The target is a DinB family protein from Alicyclobacillus.

Target sequence: MNDVQQFVQHWWSHRQVLSELLQAIPEDKADFRPWEKAMSVTELAMHIASSAYKFVDSVANGRFEPGWDRPQAETLADARRILDEYTTKTRARLESLTPANLTDIVDGQAVFGFSAPGSVFLASALDHEIHHKGQLFVYARMAGAESVPFFSKR

Starting minibinder: SRRLSPEEAVERVKRFFGLDPETTSIRLLRYYYFTYKGEDHYFYLFYDDEDDYFYFFFYSEDREAFFRFR

Predicted complex (target, then binder):
């Protein structure tokens, strides 16, 4: 299994849990925030979905362009649907990567002011997703979820 | 140019973003080094557990770049 396949498998093991967490949150808790300055449940889910896609799509293109999706969801049903759409397209883009996408320099000048190998950006994106997924575990428990999934899927 | 210590790099981040110089909550998550077109490139990913931000810090020769995101 090459490095791309290993990354996709690792990412997928966490994304599946994210999807299950969002399903476990009670329907009336779409706007729940664990504290005043936190993102809401739906804001956090949308943030994870759009951020992951941006990094993956940019690595696949070899370049980050300004302009980031900011999906909005009023209900948990909408958030789950949008997360599923992002999950599908993010996975498809990840699976399209080659080993060269990991080692080649991705042009990040317009967004970050620097360029780096695709692997640097993908590792950063996965750290970010796992961190926010960890936050969502706390959200789910505080919002009254009956159970939560394990940390990752095998 | 040379590799900065995590402490030196954090001070650059604090200065650029106007953060509290006494804060100790910003810590290194990952460090990368690579060469490109004969130049050394240094990349740091930090996370601040007080503001919930990730910080990219990059430098090469006489160029620096900073970016933060939640």
């Amino acid at each position: 299994m090459n490095d791309v396949q290993q990354f996709v498998q690792h990412w997928w093991s966490h994304r599946q849990v994210l999807s299950e967490l969002l399903q476990a949150i009670p329907e009336d808790k779409a706007d729940f925030r664990p504290w005043e300055k936190a993102m809401s449940v739906t804001e956090l889910a949308m943030h994870i979905a759009s951020s992951a896609y941006k990094f993956v799509d940019s690595v696949a293109n070899g370049r980050f362009e300004p302009g980031w999706d900011r999906p909005q969801a009023e209900t948990l049903a909408d958030a789950r649907r949008i997360l599923d759409e992002y999950t599908t397209k993010t996975r498809a883009r990840l699976e399209s990567l080659t080993p060269a996408n990991l080692t080649d320099i991705v042009d990040g000048q317009a967004v970050f002011g620097f360029s780096a190998p695709g692997s640097v950006f993908l590792a950063s994106a996965l750290d970010h997703e796992i961190h926010h997924k960890g936050q969502l575990f706390v959200y789910a428990r505080m919002a009254g979820a009956e159970s939560v999934p394990f940390f990752s899927k095998r | 140019s040379r590799r900065l210590s995590p402490e030196e790099a954090v001070e650059r981040v604090k200065r650029f973003f106007g953060l509290d110089p006494e804060t100790t909550s910003i810590r290194l998550l990952r460090y990368y080094y690579f060469t490109y077109k004969g130049e050394d490139h240094y990349f740091y990913l930090f996370y601040d557990d007080e503001d919930d931000y990730f910080y990219f810090f990059f430098y090469s020769e006489d160029r620096e770049a900073f970016f933060r995101f939640r």

All structures and effects described here are computed, and none has been confirmed by experiment.

The first mutant changes the binder's Phe67 to Tyr and is predicted to boost binding. Either ring, on the fourth strand, rests against target Val111 and Phe112, while binder Arg30 newly reaches target Ala123. The added hydroxyl shows no hydrogen bond to the target, so the gain has no clear cause. This mutant becomes the current lead.

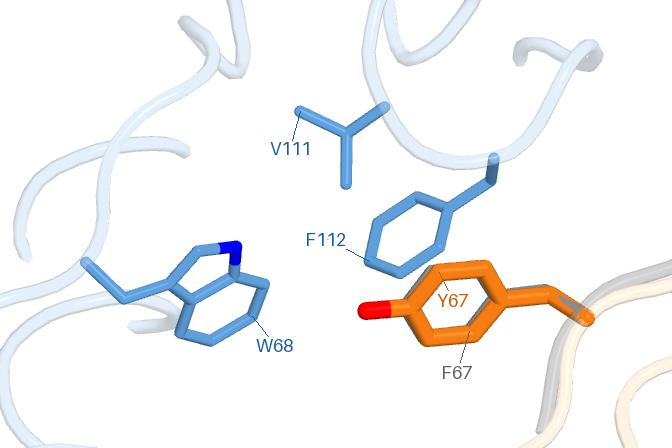
Phe67 to Tyr, with the old side chain in gray, the new one in orange, and target Trp68, Val111 and Phe112 in blue. Each close-up shows one of several predicted models, with close polar atoms joined by dashes; the text follows the consensus of the predictions, so the two can differ.

With Phe54 to Asn, on the third strand, the binder is expected to be much weaker. Phenylalanine lies against the target's helical His128 and His131, whereas asparagine only grazes target Trp35 and Gln135, and contacts shift on other strands too. A small polar amide probably cannot replace a broad ring against the histidines. Phe54 stays.

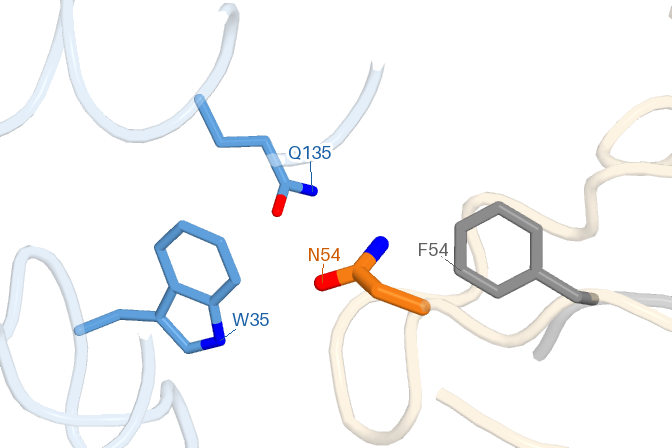
Phe54 to Asn near target Trp35 and Gln135, with the old binder overlaid on the new pose.

Combining Asp52 to Ser with Phe56 to Met, both on the third strand, is predicted to be harmful. Serine loses the aspartate's hydrogen bonds to target His131 and Gln135. Methionine keeps the ring's contacts with target Phe55, Phe112 and Phe114 but loses Ser124. Either loss could matter, and neither mutation is kept.

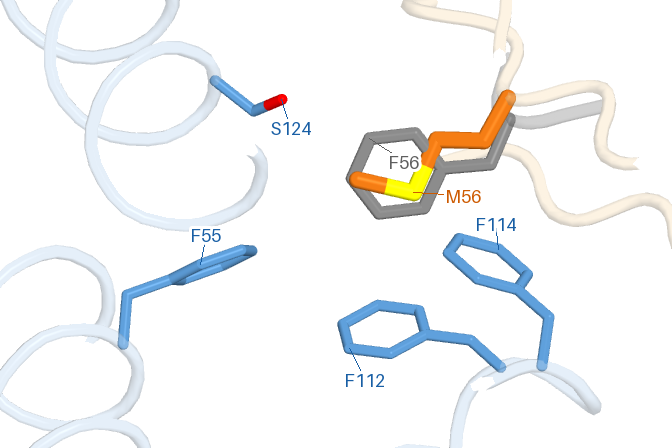
Phe56 to Met among target Phe55, Phe112, Phe114 and Ser124.

Phe43 to Val together with Ala65 to Val makes binding more likely, by the model. On the second strand, Val43 keeps target Phe114 but gives up Val120; on the fourth, Val65 keeps target Gly113 but gives up Phe114. Binder Tyr32 gains contact with target Ala123 and a hydrogen bond to Ser124. Valine's preference for strands may help, though neither mutation can be credited alone. Both enter the current lead.

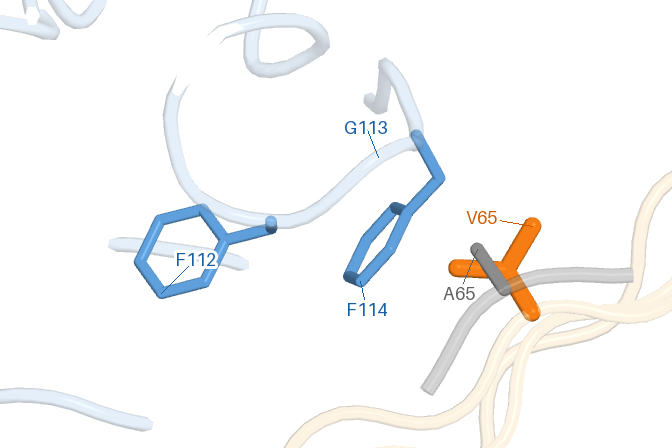
Ala65 to Val beside target Phe112, Gly113 and Phe114.

Tyr36 to Asp, on the first strand, is predicted to be harmless. Aspartate touches target Ile105 just as tyrosine does, suggesting that this contact needs no ring. The current lead keeps Tyr36.

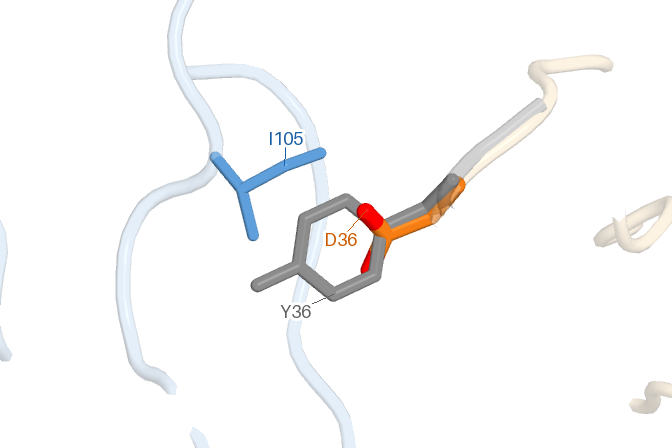
Tyr36 to Asp next to target Ile105.

Changing Val43 to Ile leaves predicted binding about the same. Both branched side chains meet target Phe114, and the extra carbon finds no new partner. Valine is retained.

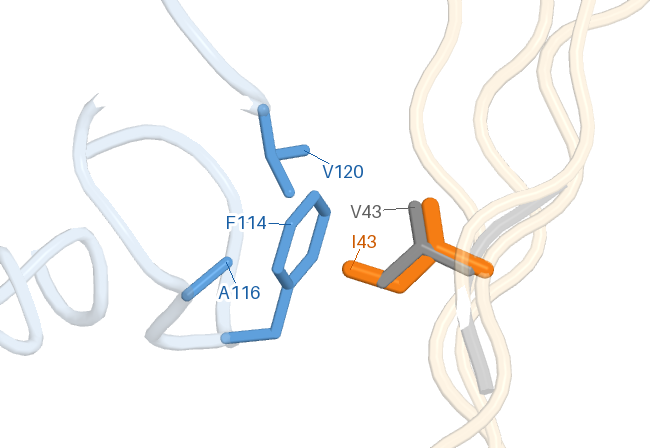
Val43 to Ile near target Phe114, Ala116 and Val120.

Tyr47 to Phe, on the second strand, is expected to make little difference. The hydrogen bond to target His131 disappears with the hydroxyl, but the ring still leans on that histidine. The bond seems dispensable, although small gains nearby may offset its loss. Tyr47 remains.

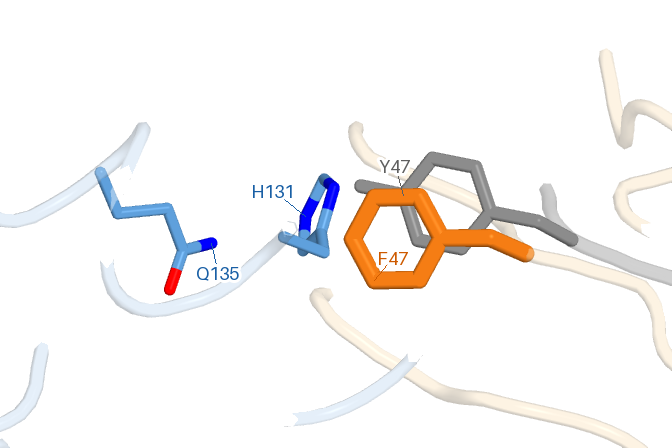
Tyr47 to Phe beside target His131 and Gln135.

The mutant carrying Phe34 to Glu is far less likely to bind, by the model. From the first strand, phenylalanine covers target Ile105, Ala116 and Pro117; with glutamate, the binder cannot be placed reliably at all. Burying a charge against this nonpolar patch would plausibly be costly. Phe34 is kept.

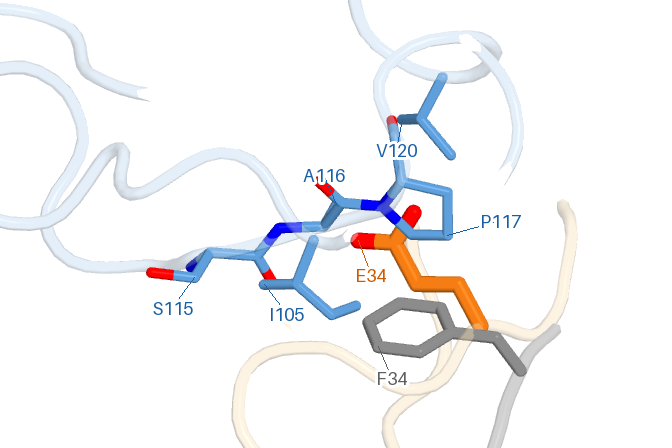
Phe34 to Glu, overlaid on the earlier design's pose, with target Ile105, Ser115, Ala116, Pro117 and Val120.

On its own, Phe56 to Met is predicted to diminish binding. Methionine again reaches target Phe112 and Phe114 but not Ser124, and binder Tyr32 loses its hydrogen bond to that serine. A flexible chain probably fills this aromatic site less well than a ring, which could also account for the earlier result with Asp52 to Ser. Phe56 stays.

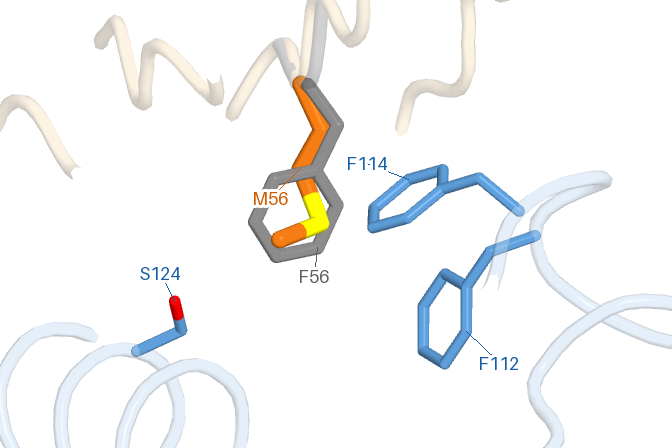
Phe56 to Met against target Phe112, Phe114 and Ser124.

Val43 to Met is predicted to be very harmful. Methionine keeps target Phe114 and adds Val120, while the backbone of binder Arg70 loses a hydrogen bond to target His132. These contacts do not explain so large a drop. Since valine and isoleucine fare alike, a branched residue may suit this strand better than a flexible one. Val43 is retained.

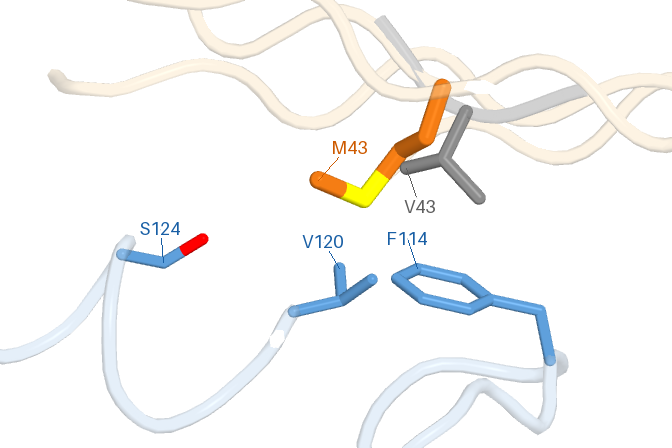
Val43 to Met near target Phe114, Val120 and Ser124.

Ser25 to Val, in a binder loop, has no appreciable predicted effect. Neither residue makes lasting contact with the target, so the added nonpolar surface has no partner there. The mutation is not adopted.

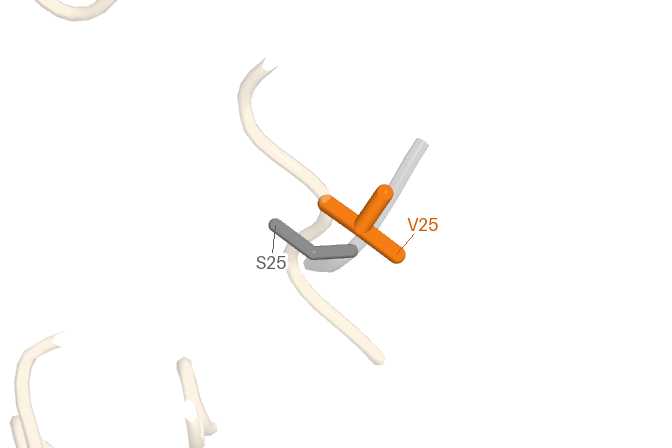
Ser25 to Val, with no target residue close enough to draw.

Replacing Phe58 with Ser, on the third strand, is predicted to be harmless. Serine still touches target Phe114, and binder Val65 now meets it too, perhaps making up for the missing ring. The current lead is unchanged.

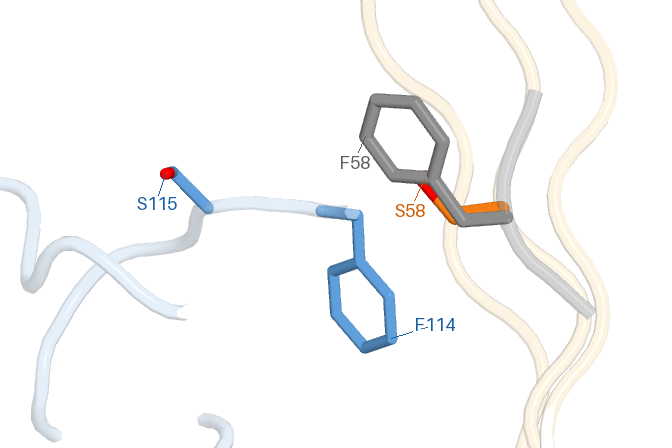
Phe58 to Ser beside target Phe114 and Ser115.

Arg70 to Val, at the binder's C-terminus, is expected to bind about as well as the current lead. Hydrogen bonds to target His47 and His128 persist, though the one to His132 is lost. They come from the backbone, which may be why the charged side chain can be spared. Arg70 stays.

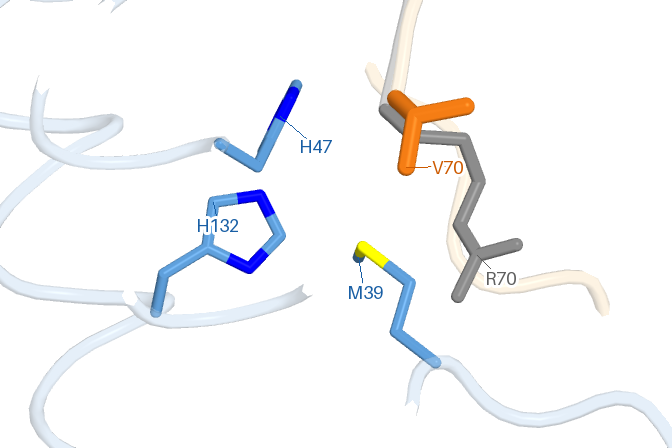
Arg70 to Val near target Met39, His47 and His132.

For Phe69 to Trp, on the fourth strand, predicted binding is essentially unchanged. The larger ring keeps target His128 and extends to target Phe55, while binder Arg70 loses its bond to His132. There appears to be room for more bulk but no net reward, and Phe69 remains.

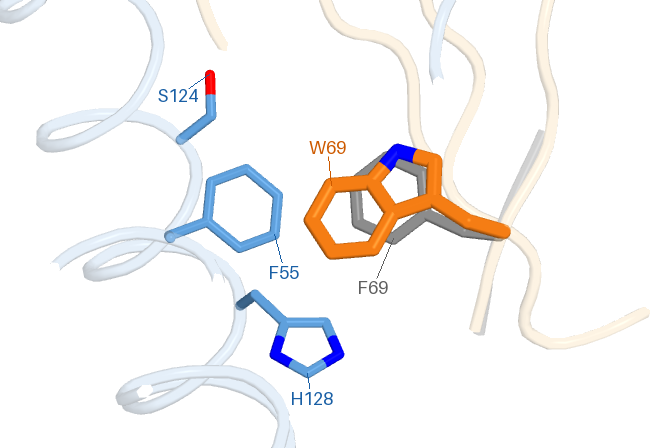
Phe69 to Trp with target Phe55, Ser124 and His128.

Pairing Phe56 to His with Arg70 to Tyr is expected to give a much weaker binder. His56 leaves target Phe112, Phe114 and Ser124 for His128, His131 and His132, and the backbone of Tyr70 holds only target His47. A polar ring abandoning the aromatic site is a plausible cause, but the two effects cannot be separated. Neither mutation is carried forward.

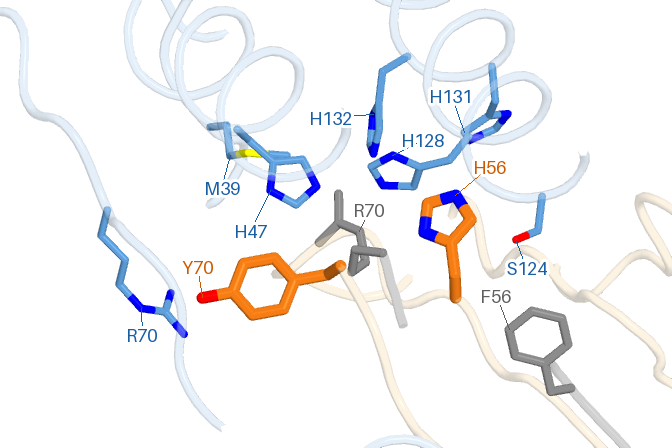
Arg70 to Tyr and Phe56 to His, with target Met39, His47, Ser124, His128, His131 and His132.

Arg70 to Trp is predicted to be neutral. As with valine, the backbone bonds to target His47 and His128 survive and the one to His132 does not. The indole also rests against His47, to no evident benefit. Arginine is kept.

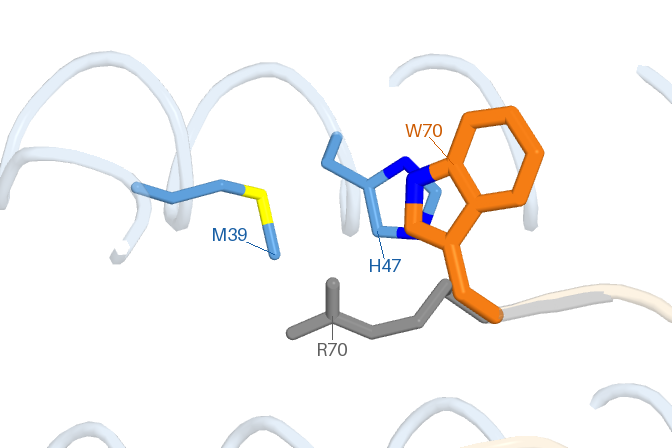
Arg70 to Trp beside target Met39 and His47.

Tyr32 to Ser, on the first strand, is predicted to be helpful. Serine still touches target Val120 but gives up Ala123 and the hydrogen bond to Ser124. Meanwhile binder Arg30 reaches target Ala123, Val43 reaches Val120, and Leu45 reaches Asp127. Removing the bulky ring may let the sheet settle against this target helix. The mutant becomes the current lead.

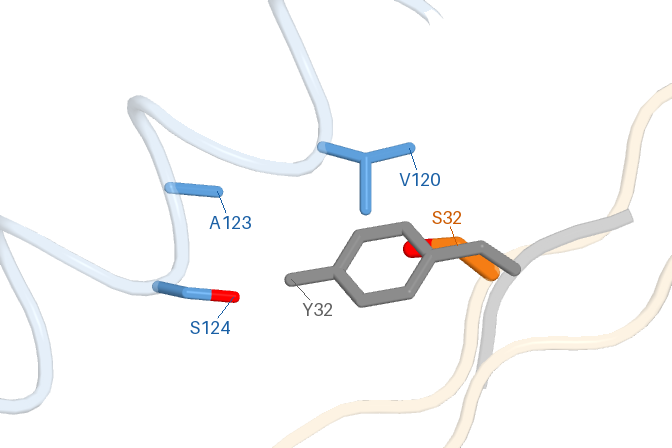
Tyr32 to Ser facing target Val120, Ala123 and Ser124.

The best design overall carries Tyr32 to Ser, Phe43 to Val, Ala65 to Val and Phe67 to Tyr. It is expected to be a much stronger binder than the starting design, and its interface is predicted with confidence.

Final sequence: SRRLSPEEAVERVKRFFGLDPETTSIRLLRYSYFTYKGEDHYVYLFYDDEDDYFYFFFYSEDREVFYRFR

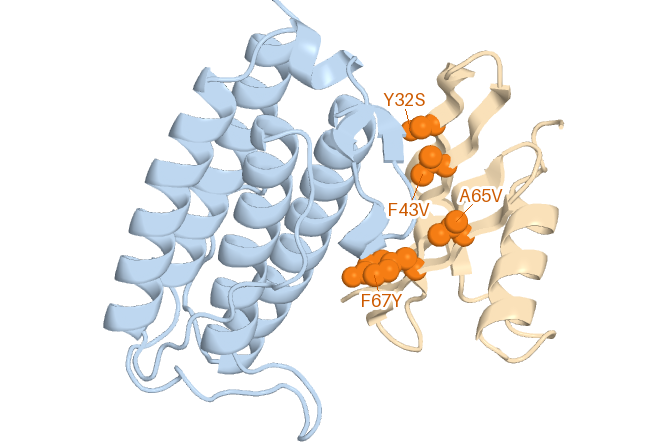
The final complex, with the target in pale blue, the binder in pale orange, and side chains that differ from the start as orange spheres.

Against this target, the predictions favor a sheet anchored by nonpolar rings: binder Phe34 over target Ile105, Ala116 and Pro117, Phe54 against His128 and His131, and Phe56 against Phe112, Phe114 and Ser124. Around these they favor tyrosine at binder position 67, a small residue at 32, and valine or isoleucine at 43, with the valine at 65 tested only in combination.

The binder's Arg30 salt bridge to target Asp127, its Asp52 hydrogen bonds to His131 and Gln135, and its terminal backbone bonds to His47 and His128 complete the modelled interface, though their individual worth is not established. Binder positions 25, 36, 47, 58, 69 and 70 tolerate the single mutations tried. The predictions argue against a charge at 34, a small polar residue at 54, and methionine at either 43 or 56.